Designing a minibinder against a Bacillaceae diaminopimelate epimerase

The target was diaminopimelate epimerase from Bacillaceae, possibly a single domain of it: MSEDYAFRFHIKDSYPIDKPETKEAVVFTKIKTKAGDILFEGDVRVHVTSIGIFPVVKDIASAVSNKSLRQLLTAEVKRYVRPHRNFL

The starting design was a 94-residue helical minibinder: SAKRKLKILLELFLDEEFEIFQNADEVDEYADYFEKALKEEDKELYKLAKEFFKIMKKMAKVLQKEDSEENDKEYKKLKKEAYKVARKMLKILN

The predicted pose of the binder on its target:
Amino acid sequence: MSEDYAFRFHIKDSYPIDKPETKEAVVFTKIKTKAGDILFEGDVRVHVTSIGIFPVVKDIASAVSNKSLRQLLTAEVKRYVRPHRNFL
Amino acid sequence: SAKRKLKILLELFLDEEFEIFQNADEVDEYADYFEKALKEEDKELYKLAKEFFKIMKKMAKVLQKEDSEENDKEYKKLKKEAYKVARKMLKILN
Repeated sequence: MSEDYAFRFHIKDSYPIDKPETKEAVVFTKIKTKAGDILFEGDVRVHVTSIGIFPVVKDIASAVSNKSLRQLLTAEVKRYVRPHRNFL
Repeated sequence: SAKRKLKILLELFLDEEFEIFQNADEVDEYADYFEKALKEEDKELYKLAKEFFKIMKKMAKVLQKEDSEENDKEYKKLKKEAYKVARKMLKILN
């Protein structure tokens, strides 16, 4: 039986970096269980590029240790950032 | 251009800081775009791209399996194979 999680995100900042067609977005990230326990609260860097949205693996790994939650966090932050990419 | 975007993708893949694809459907989306675009532009690069995305799809499927030494070993093996194809493509693109 998997736990349900609640994710909250907002983009704090974004700026170009020294990679072609790439911006780095700093995404405030908060993860709660259904019971209200906070599992993580902090920043996850996300690379926004002309070919897609790529969260920084090191930041994902630092946020949570469980593999399936890391995969879910990765998917959720990409889903959040994707509609904002043209405004960054 | 598709070649320019492919170069960006391959360099990102080789940068080891990122897992490019999370599932097989995502791989299929990228594969459809690049293979369609390359088929008319560069036959050699098209063949390599098909091979690369085939390996990437296998990697994405392994990534979704449970953690085990067996699955980690398979993932690393596939990644090594993908690196070889990626470097061949970059040599053509440079």

Every structure and outcome here was predicted by a computer model, and none was measured in an experiment.

The site centred on a hydrophobic patch formed by target Ile51, Phe54 and Val57, with His47 nearby. The binder's first helix lay against this patch and formed salt bridges with target Lys19 and Glu21. The following loop reached along to target Thr74 and Lys78, the second helix met target Ile51, and the end of the third helix and its loop met target Lys67 and Gln71. Each mutant was made from the running best, initially the starting design. Swaps always refer to the binder, and target residues are labelled as such.

Lys5→His/Glu66→Asn came out about level with the start in the prediction and was not kept. In the first helix, His5 rested against target Ile51 as lysine had, while Asn66 gave up a faint loop contact with target Lys67. Binder Tyr30 also lost its packing against target Ile51, with no evident net cost.

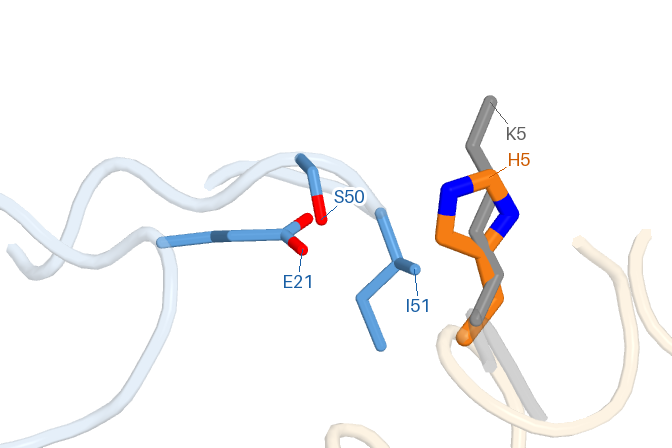
Lys5→His is shown with the old side chain in gray, the new one in orange, and target Glu21, Ser50 and Ile51 in blue. Only one of the repeated predictions is pictured each time, with dashes for its possible hydrogen bonds; the text goes by what most predictions agree on, which may be fewer bonds.

Lys5→Ser/Asp15→Gln/Gln64→Ser underperformed the start in silico. The short Ser5 hardly reached target Ile51, and neutral Gln15 made a hydrogen bond to target Lys19 where aspartate had made a salt bridge. Ser64 lost a light touch on target Gln71, and binder Ile8 left target Glu21. Several small losses may have added up.

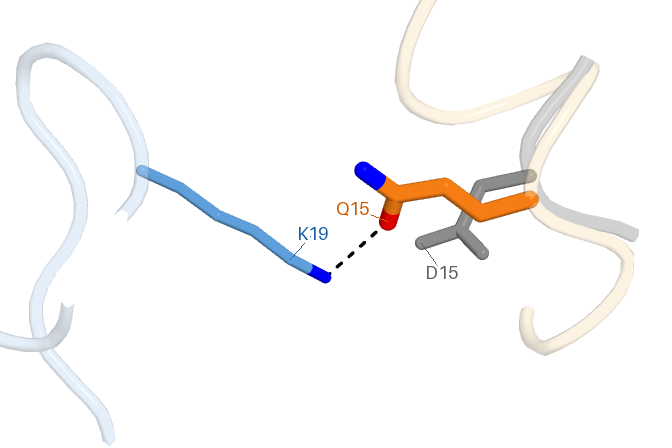
Asp15→Gln is shown beside target Lys19.

Leu12→Tyr/Asn23→Ile came out ahead in the prediction and became the running best. In the first helix, Tyr12 kept leucine's contact with target Phe54 and added a hydrogen bond to target His47, something a leucine side chain cannot do. In the loop, Ile23 settled against target Phe54, whereas asparagine had had no steady partner. Binder Phe21 now met target Val57, Ile60 and Thr74, while binder Phe18 left target His47 and Phe54 and binder Glu17 lost its backbone hydrogen bond to target Val57. The loop had apparently reseated itself, and either swap could have driven the gain.

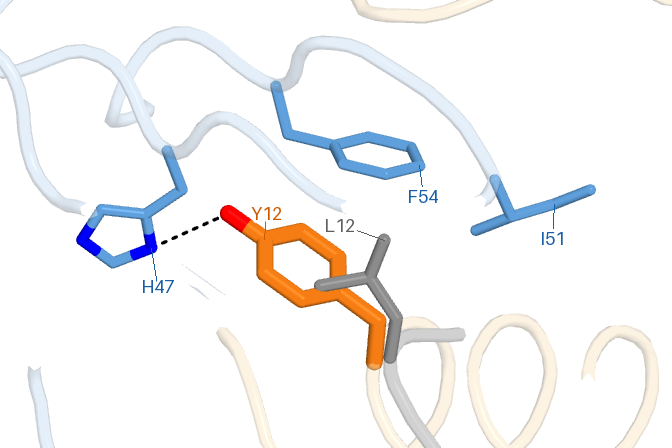
Leu12→Tyr is shown with target His47, Ile51 and Phe54.

Leu9→Phe/Glu16→Tyr/Tyr30→Pro fell far behind the running best in the prediction. The binder could not be placed reliably, so there were no new contacts to read. Beforehand, Leu9 had touched target Phe54, Glu16 had been free, and Tyr30 had both leaned on target Ile51 and hydrogen-bonded to its backbone. Proline cannot supply that bond and tends to break helices, making it a plausible culprit.

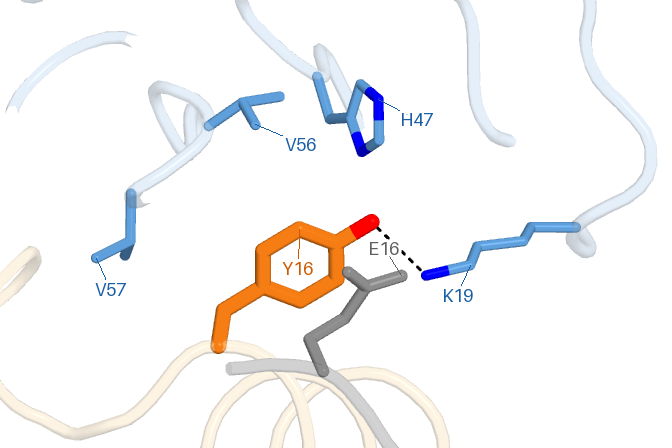
Glu16→Tyr is shown with target Lys19, His47, Val56 and Val57.

The mutant Leu9→Phe/Tyr30→Phe underperformed in silico. Both new rings lay against target Ile51 and Phe54, widening the hydrophobic contact, but Phe30 lacked the hydroxyl that had bonded to the backbone of target Ile51. That bond may have been worth more than the added packing, or the larger ring at position 9 may have fitted poorly.

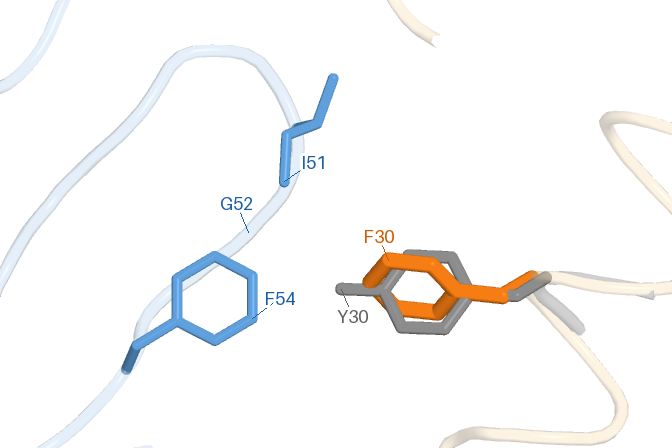
Tyr30→Phe is shown with target Ile51, Gly52 and Phe54.

Phe21→Tyr/Glu26→Asp/Asp67→Glu outperformed the running best in silico and replaced it. Tyr21 stayed on target Ile60 and Thr74 but traded target Val57 for Arg70 and Gln71, a partly polar setting that could suit a ring tipped with a hydroxyl. Asp26 preserved the salt bridges to target Lys78 and Arg82, and the longer Glu67 added packing to its bridge with target Lys67. Binder Ile8 gained target Pro20 and binder Tyr33 gained target Ile51, although binder Leu63 let go of target Lys67. The credit belonged to the swaps as a group.

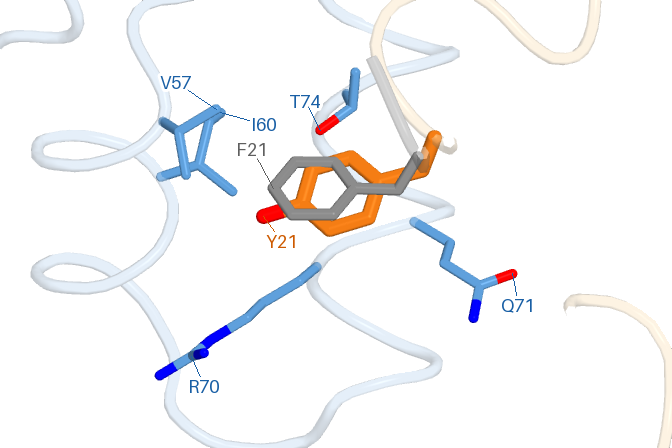
Phe21→Tyr is shown among target Val57, Ile60, Arg70, Gln71 and Thr74.

With Glu19→Phe/Tyr21→Asp, the design came out far behind in the prediction. Asp21 held none of tyrosine's contacts with the target's helical surface, and residue 19 shifted from target Val57 to Phe54. Binder Asp26 also lost its bridge to target Arg82. A short, charged side chain probably could not fill the space of the ring, leaving the loop to sit differently.

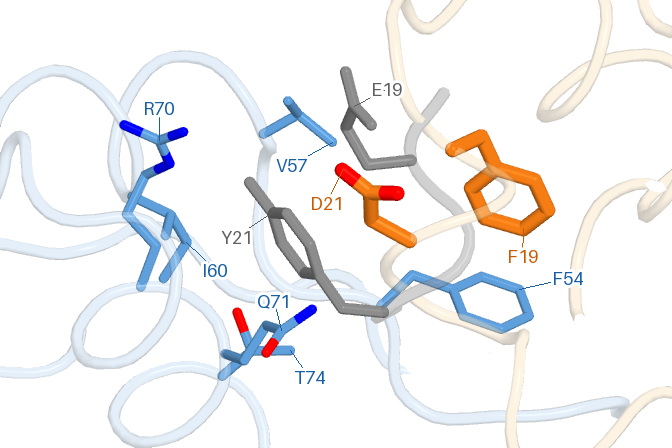
Tyr21→Asp and Glu19→Phe are shown with target Phe54, Val57, Ile60, Arg70, Gln71 and Thr74.

Ile8→Glu/Leu9→Lys/Glu17→His underperformed heavily in silico and gave no trustworthy placement. In the running best, Ile8 lay against target Pro20, Glu21 and Ile51, Leu9 lay against target Phe54, and Glu17 only grazed the target. Burying a charge costs it its surrounding water, so the first-helix swaps were the likelier cause. Glu8 may also have been repelled by target Glu21.

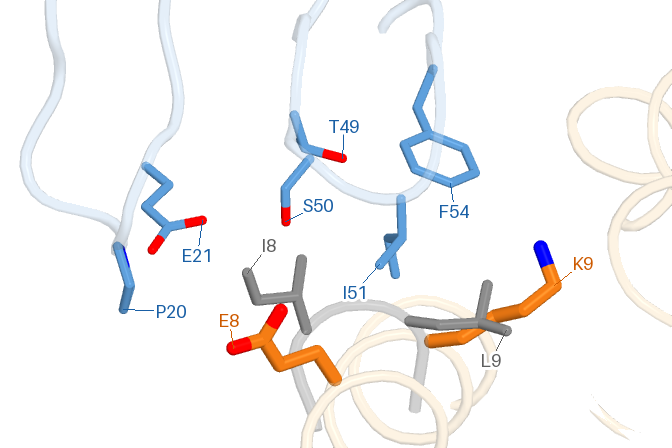
Ile8→Glu and Leu9→Lys are shown with target Pro20, Glu21, Thr49, Ser50, Ile51 and Phe54.

The prediction put Tyr21→His/Asp26→Trp/Gln64→Ala far behind, and the arrangement of the complex was too uncertain to interpret. Histidine offered a smaller, more polar ring in tyrosine's place, and tryptophan could not reproduce the salt bridges from Asp26 to target Lys78 and Arg82. Either seemed more consequential than losing the marginal contact between Gln64 and target Gln71.

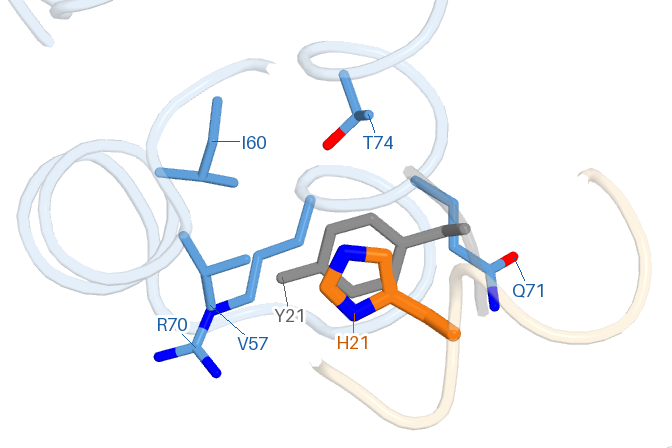
Tyr21→His is shown with target Val57, Ile60, Arg70, Gln71 and Thr74.

Ile8→Lys/Gln64→His/Glu67→Asp underperformed by a wide margin in silico. Lys8 hydrogen-bonded to the backbone of target Pro20 but lost isoleucine's packing. His64 bonded to target Gln71, Asp67 kept only the salt bridge to target Lys67, and binder Tyr33 left target Ile51. The new hydrogen bonds apparently did not repay the lost packing, and charges of both signs at position 8 had now appeared in large setbacks.

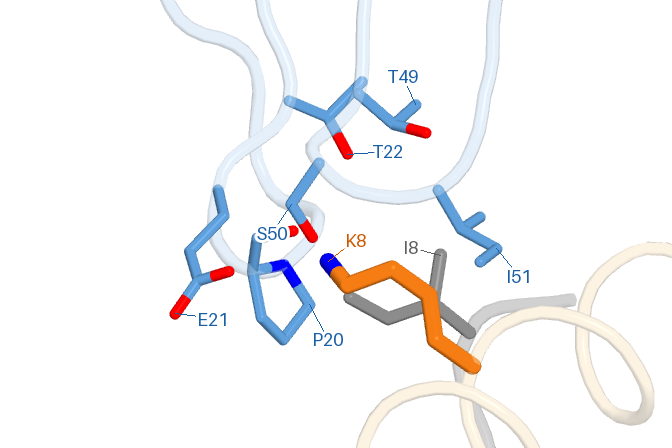
Ile8→Lys is shown with target Pro20, Glu21, Thr22, Thr49, Ser50 and Ile51.

Lys5→Val/Tyr30→Leu came out far behind in the prediction. Both new side chains still touched target Ile51, but the hydrogen bond to its backbone was gone. Binder Ile8, Leu9 and Asp26 also lost target Ile51, Phe54 and Arg82, respectively. Tyr30 may have helped set the binder's orientation, although valine, a poor helix former, could also have disturbed the first helix.

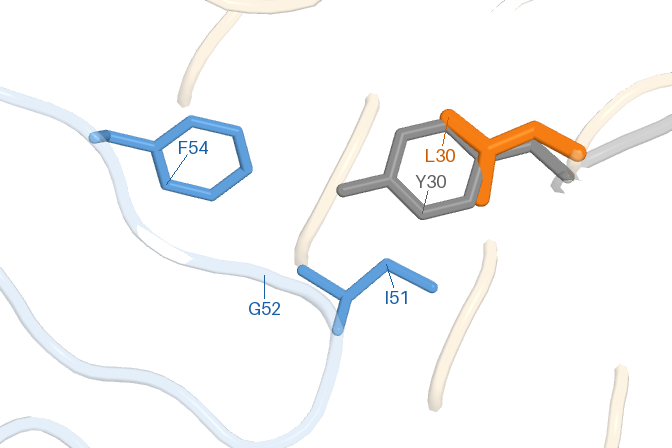
Tyr30→Leu is shown beside target Ile51, Gly52 and Phe54.

In silico, Leu9→Phe/Glu19→Ile/Leu63→Ser underperformed the running best. Despite its size, Phe9 only skimmed target Ile51 and Phe54. Ile19 kept the contact with target Val57, while Ser63, in the third helix, retained little of leucine's contact with target Gln71. Phe9 had now featured in three losing mutants, which suggested a poor fit, though it was never tested alone.

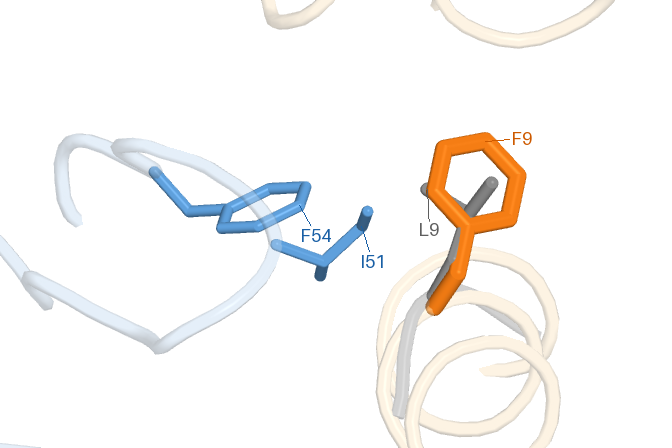
Leu9→Phe is shown with target Ile51 and Phe54.

Tyr12→Leu/Tyr21→Asn/Leu63→Arg landed far behind in the prediction. Leu12 kept target Phe54 but lost target Thr49 and His47, including the hydrogen bond. Asn21 reached only target Gln71, and Arg63 merely brushed target Lys67 and Gln71. Removing both tyrosines probably weakened the modelled interface in separate places at once.

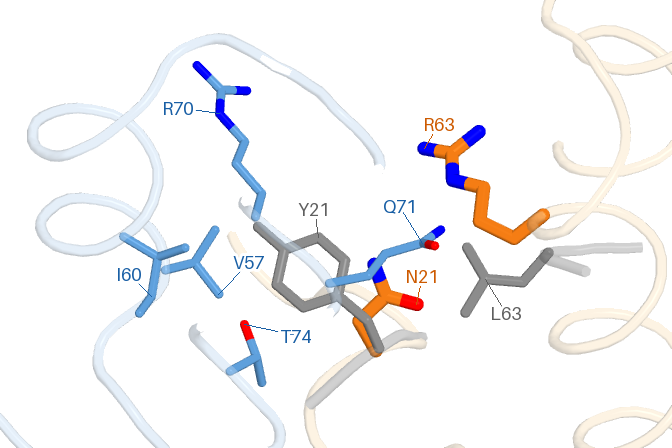
Tyr21→Asn and Leu63→Arg are shown with target Val57, Ile60, Arg70, Gln71 and Thr74.

The mutant Glu17→Asp/Gln22→Met/Phe34→Met strongly underperformed in silico. In the loop, Met22 kept target Val57 and a backbone hydrogen bond to target Lys78, and added target Thr74, but lacked glutamine's bond to the backbone of target Pro55. Asp17 moved onto target Val57, and Met34 touched target Ile51 as phenylalanine had. Binder Glu19 left target Val57 and binder Tyr21 left target Ile60, hinting that the glutamine had helped hold the loop in register.

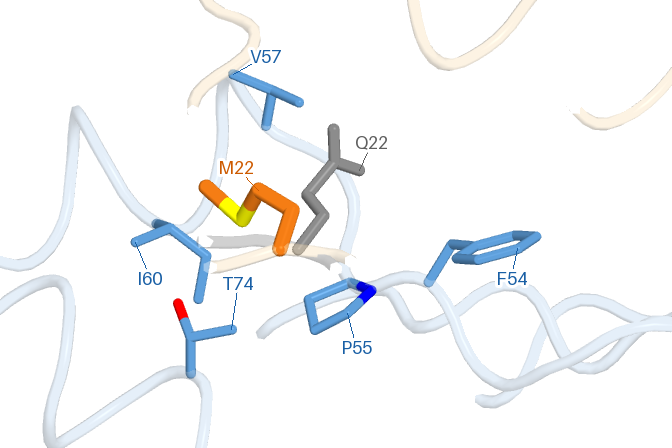
Gln22→Met is shown with target Phe54, Pro55, Val57, Ile60 and Thr74.

Ile8→Leu/Glu17→Pro/Ala60→Leu came out ahead in the prediction and was carried forward as the running best. Leu8 kept only target Pro20 among isoleucine's partners, Pro17 turned a glancing contact with target Val57 into steady packing, and position 60 stayed clear of the target. Binder Leu9 moved from target Phe54 to Ile51, binder Phe13 took up target Phe54, and binder Tyr12 exchanged target Thr49 for Lys19. Binder Asp26 lost its bridge to target Arg82. Proline may have stiffened the loop and leucine may have favored the first helix, but the contacts did not single out a cause.

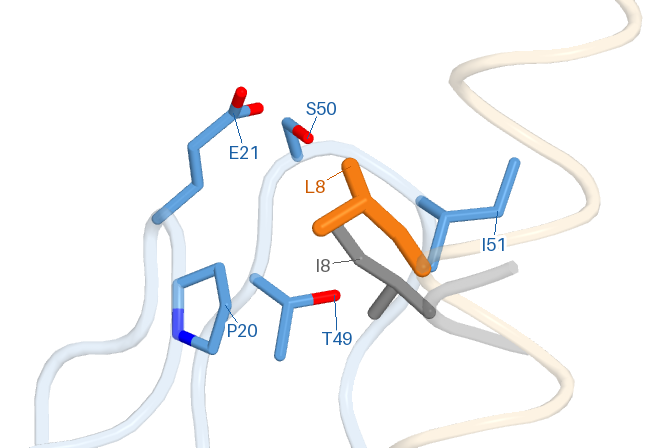
Ile8→Leu is shown with target Pro20, Glu21, Thr49, Ser50 and Ile51.

Lys65→Glu/Asn71→Gln/Asp72→Glu roughly matched the running best in silico and was not adopted. The backbone hydrogen bonds from binder positions 63 and 65 to target Lys67 disappeared. In the binder's fourth helix, Gln71 just reached that lysine, and position 72 remained without a partner. This edge of the interface seemed forgiving.

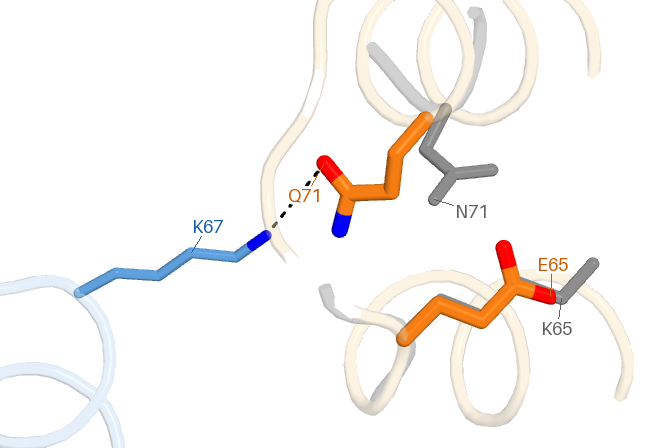
The binder's Lys65→Glu and Asn71→Gln are shown with target Lys67.

Asp15→Glu/Ala24→Arg/Ala86→Ile made little difference in the prediction, so the running best stood. The longer Glu15 formed a salt bridge with target Lys19, which aspartate had been scarcely reaching. Arg24 grazed target Gln71 and Ala75, and position 86 stayed outside the interface. Binder Leu9 regained target Phe54, but binder Pro17 left target Val57 and binder Asp25 lost a bridge to target Lys78, so gains and losses may have cancelled.

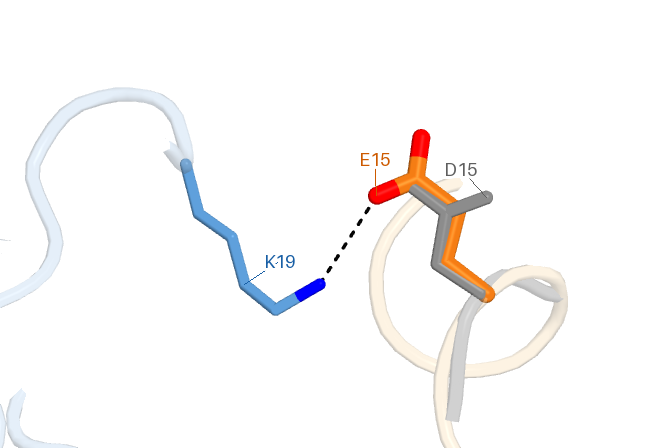
Asp15→Glu is shown beside target Lys19.

Leu10→Ala/Ala24→Arg/Glu40→Lys came out about even in silico and was set aside. Positions 10 and 40 had no steady target contact before or after, and Arg24 again only skimmed target Gln71 and Ala75. Binder Asp25 lost its bridge to target Lys78 and binder Lys65 its backbone bond to target Lys67, suggesting that neither was essential.

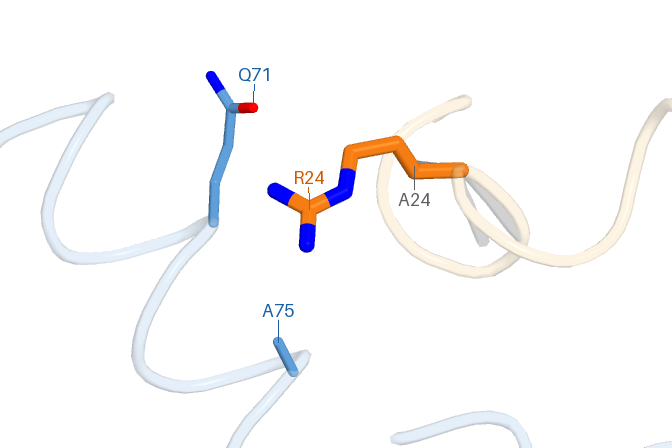
Ala24→Arg is shown with target Gln71 and Ala75.

Glu19→Ala/Ile23→Tyr/Lys65→Arg fell far behind in the prediction. Ala19 still touched target Val57 and Tyr23 still touched target Phe54, while Arg65 lost a bond to target Lys67 that had already looked dispensable. These direct contacts did not explain so large a drop. Elsewhere, despite some gains, binder Leu8, Phe13 and Glu16 lost their packing against target Pro20, Phe54 and Lys19, respectively, so the bulkier Tyr23 may have displaced the first helix.

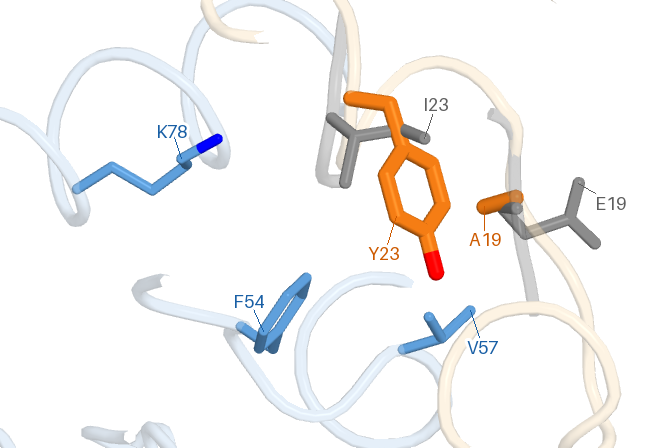
Ile23→Tyr and Glu19→Ala are shown with target Phe54, Val57 and Lys78.

The best design overall carried Ile8→Leu/Leu12→Tyr/Glu17→Pro/Phe21→Tyr/Asn23→Ile/Glu26→Asp/Ala60→Leu/Asp67→Glu. It far outperformed the start in silico, and its interface was predicted with confidence.

Its sequence was: SAKRKLKLLLEYFLDEPFEIYQIADDVDEYADYFEKALKEEDKELYKLAKEFFKIMKKMLKVLQKEESEENDKEYKKLKKEAYKVARKMLKILN

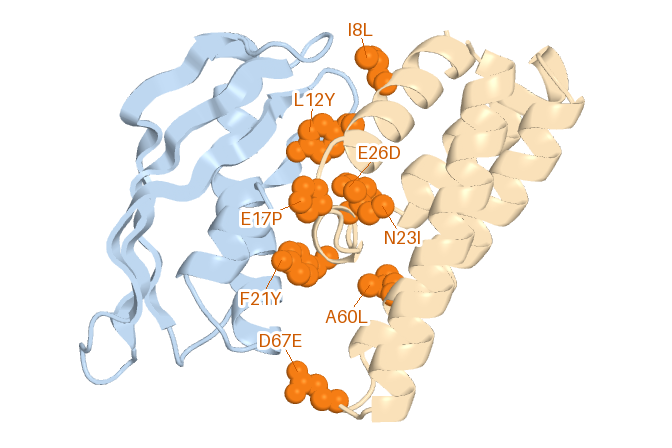
The whole final complex is shown with the target in pale blue, the binder in pale orange, and the side chains that differ from the start as orange spheres.

Because swaps always came in groups, the lessons for single positions remained inferences. The predictions favored a binder that covered target Pro20, Ile51, Phe54 and Val57 with well-fitted nonpolar side chains: leucines at binder positions 8 and 9, proline at 17 and isoleucine at 23, supported by binder Phe13 and Phe34. They also favored residues that combined packing with polar character. These were binder Tyr12 at target His47, binder Tyr21 against target Ile60, Gln71 and Thr74, and binder Gln22 and Tyr30, bonded to the backbone at target Pro55 and Ile51, respectively. An acidic residue at binder position 26 complemented target Lys78.

The predictions went against mutants with charges at binder positions 8 and 9, aromatic rings at 9 or 23, smaller polar residues at 21, or no side-chain hydrogen bond at 12, 22 or 30. They were more tolerant at binder positions 10, 24, 40, 71, 72 and 86, which lay at or beyond the edge of the interface.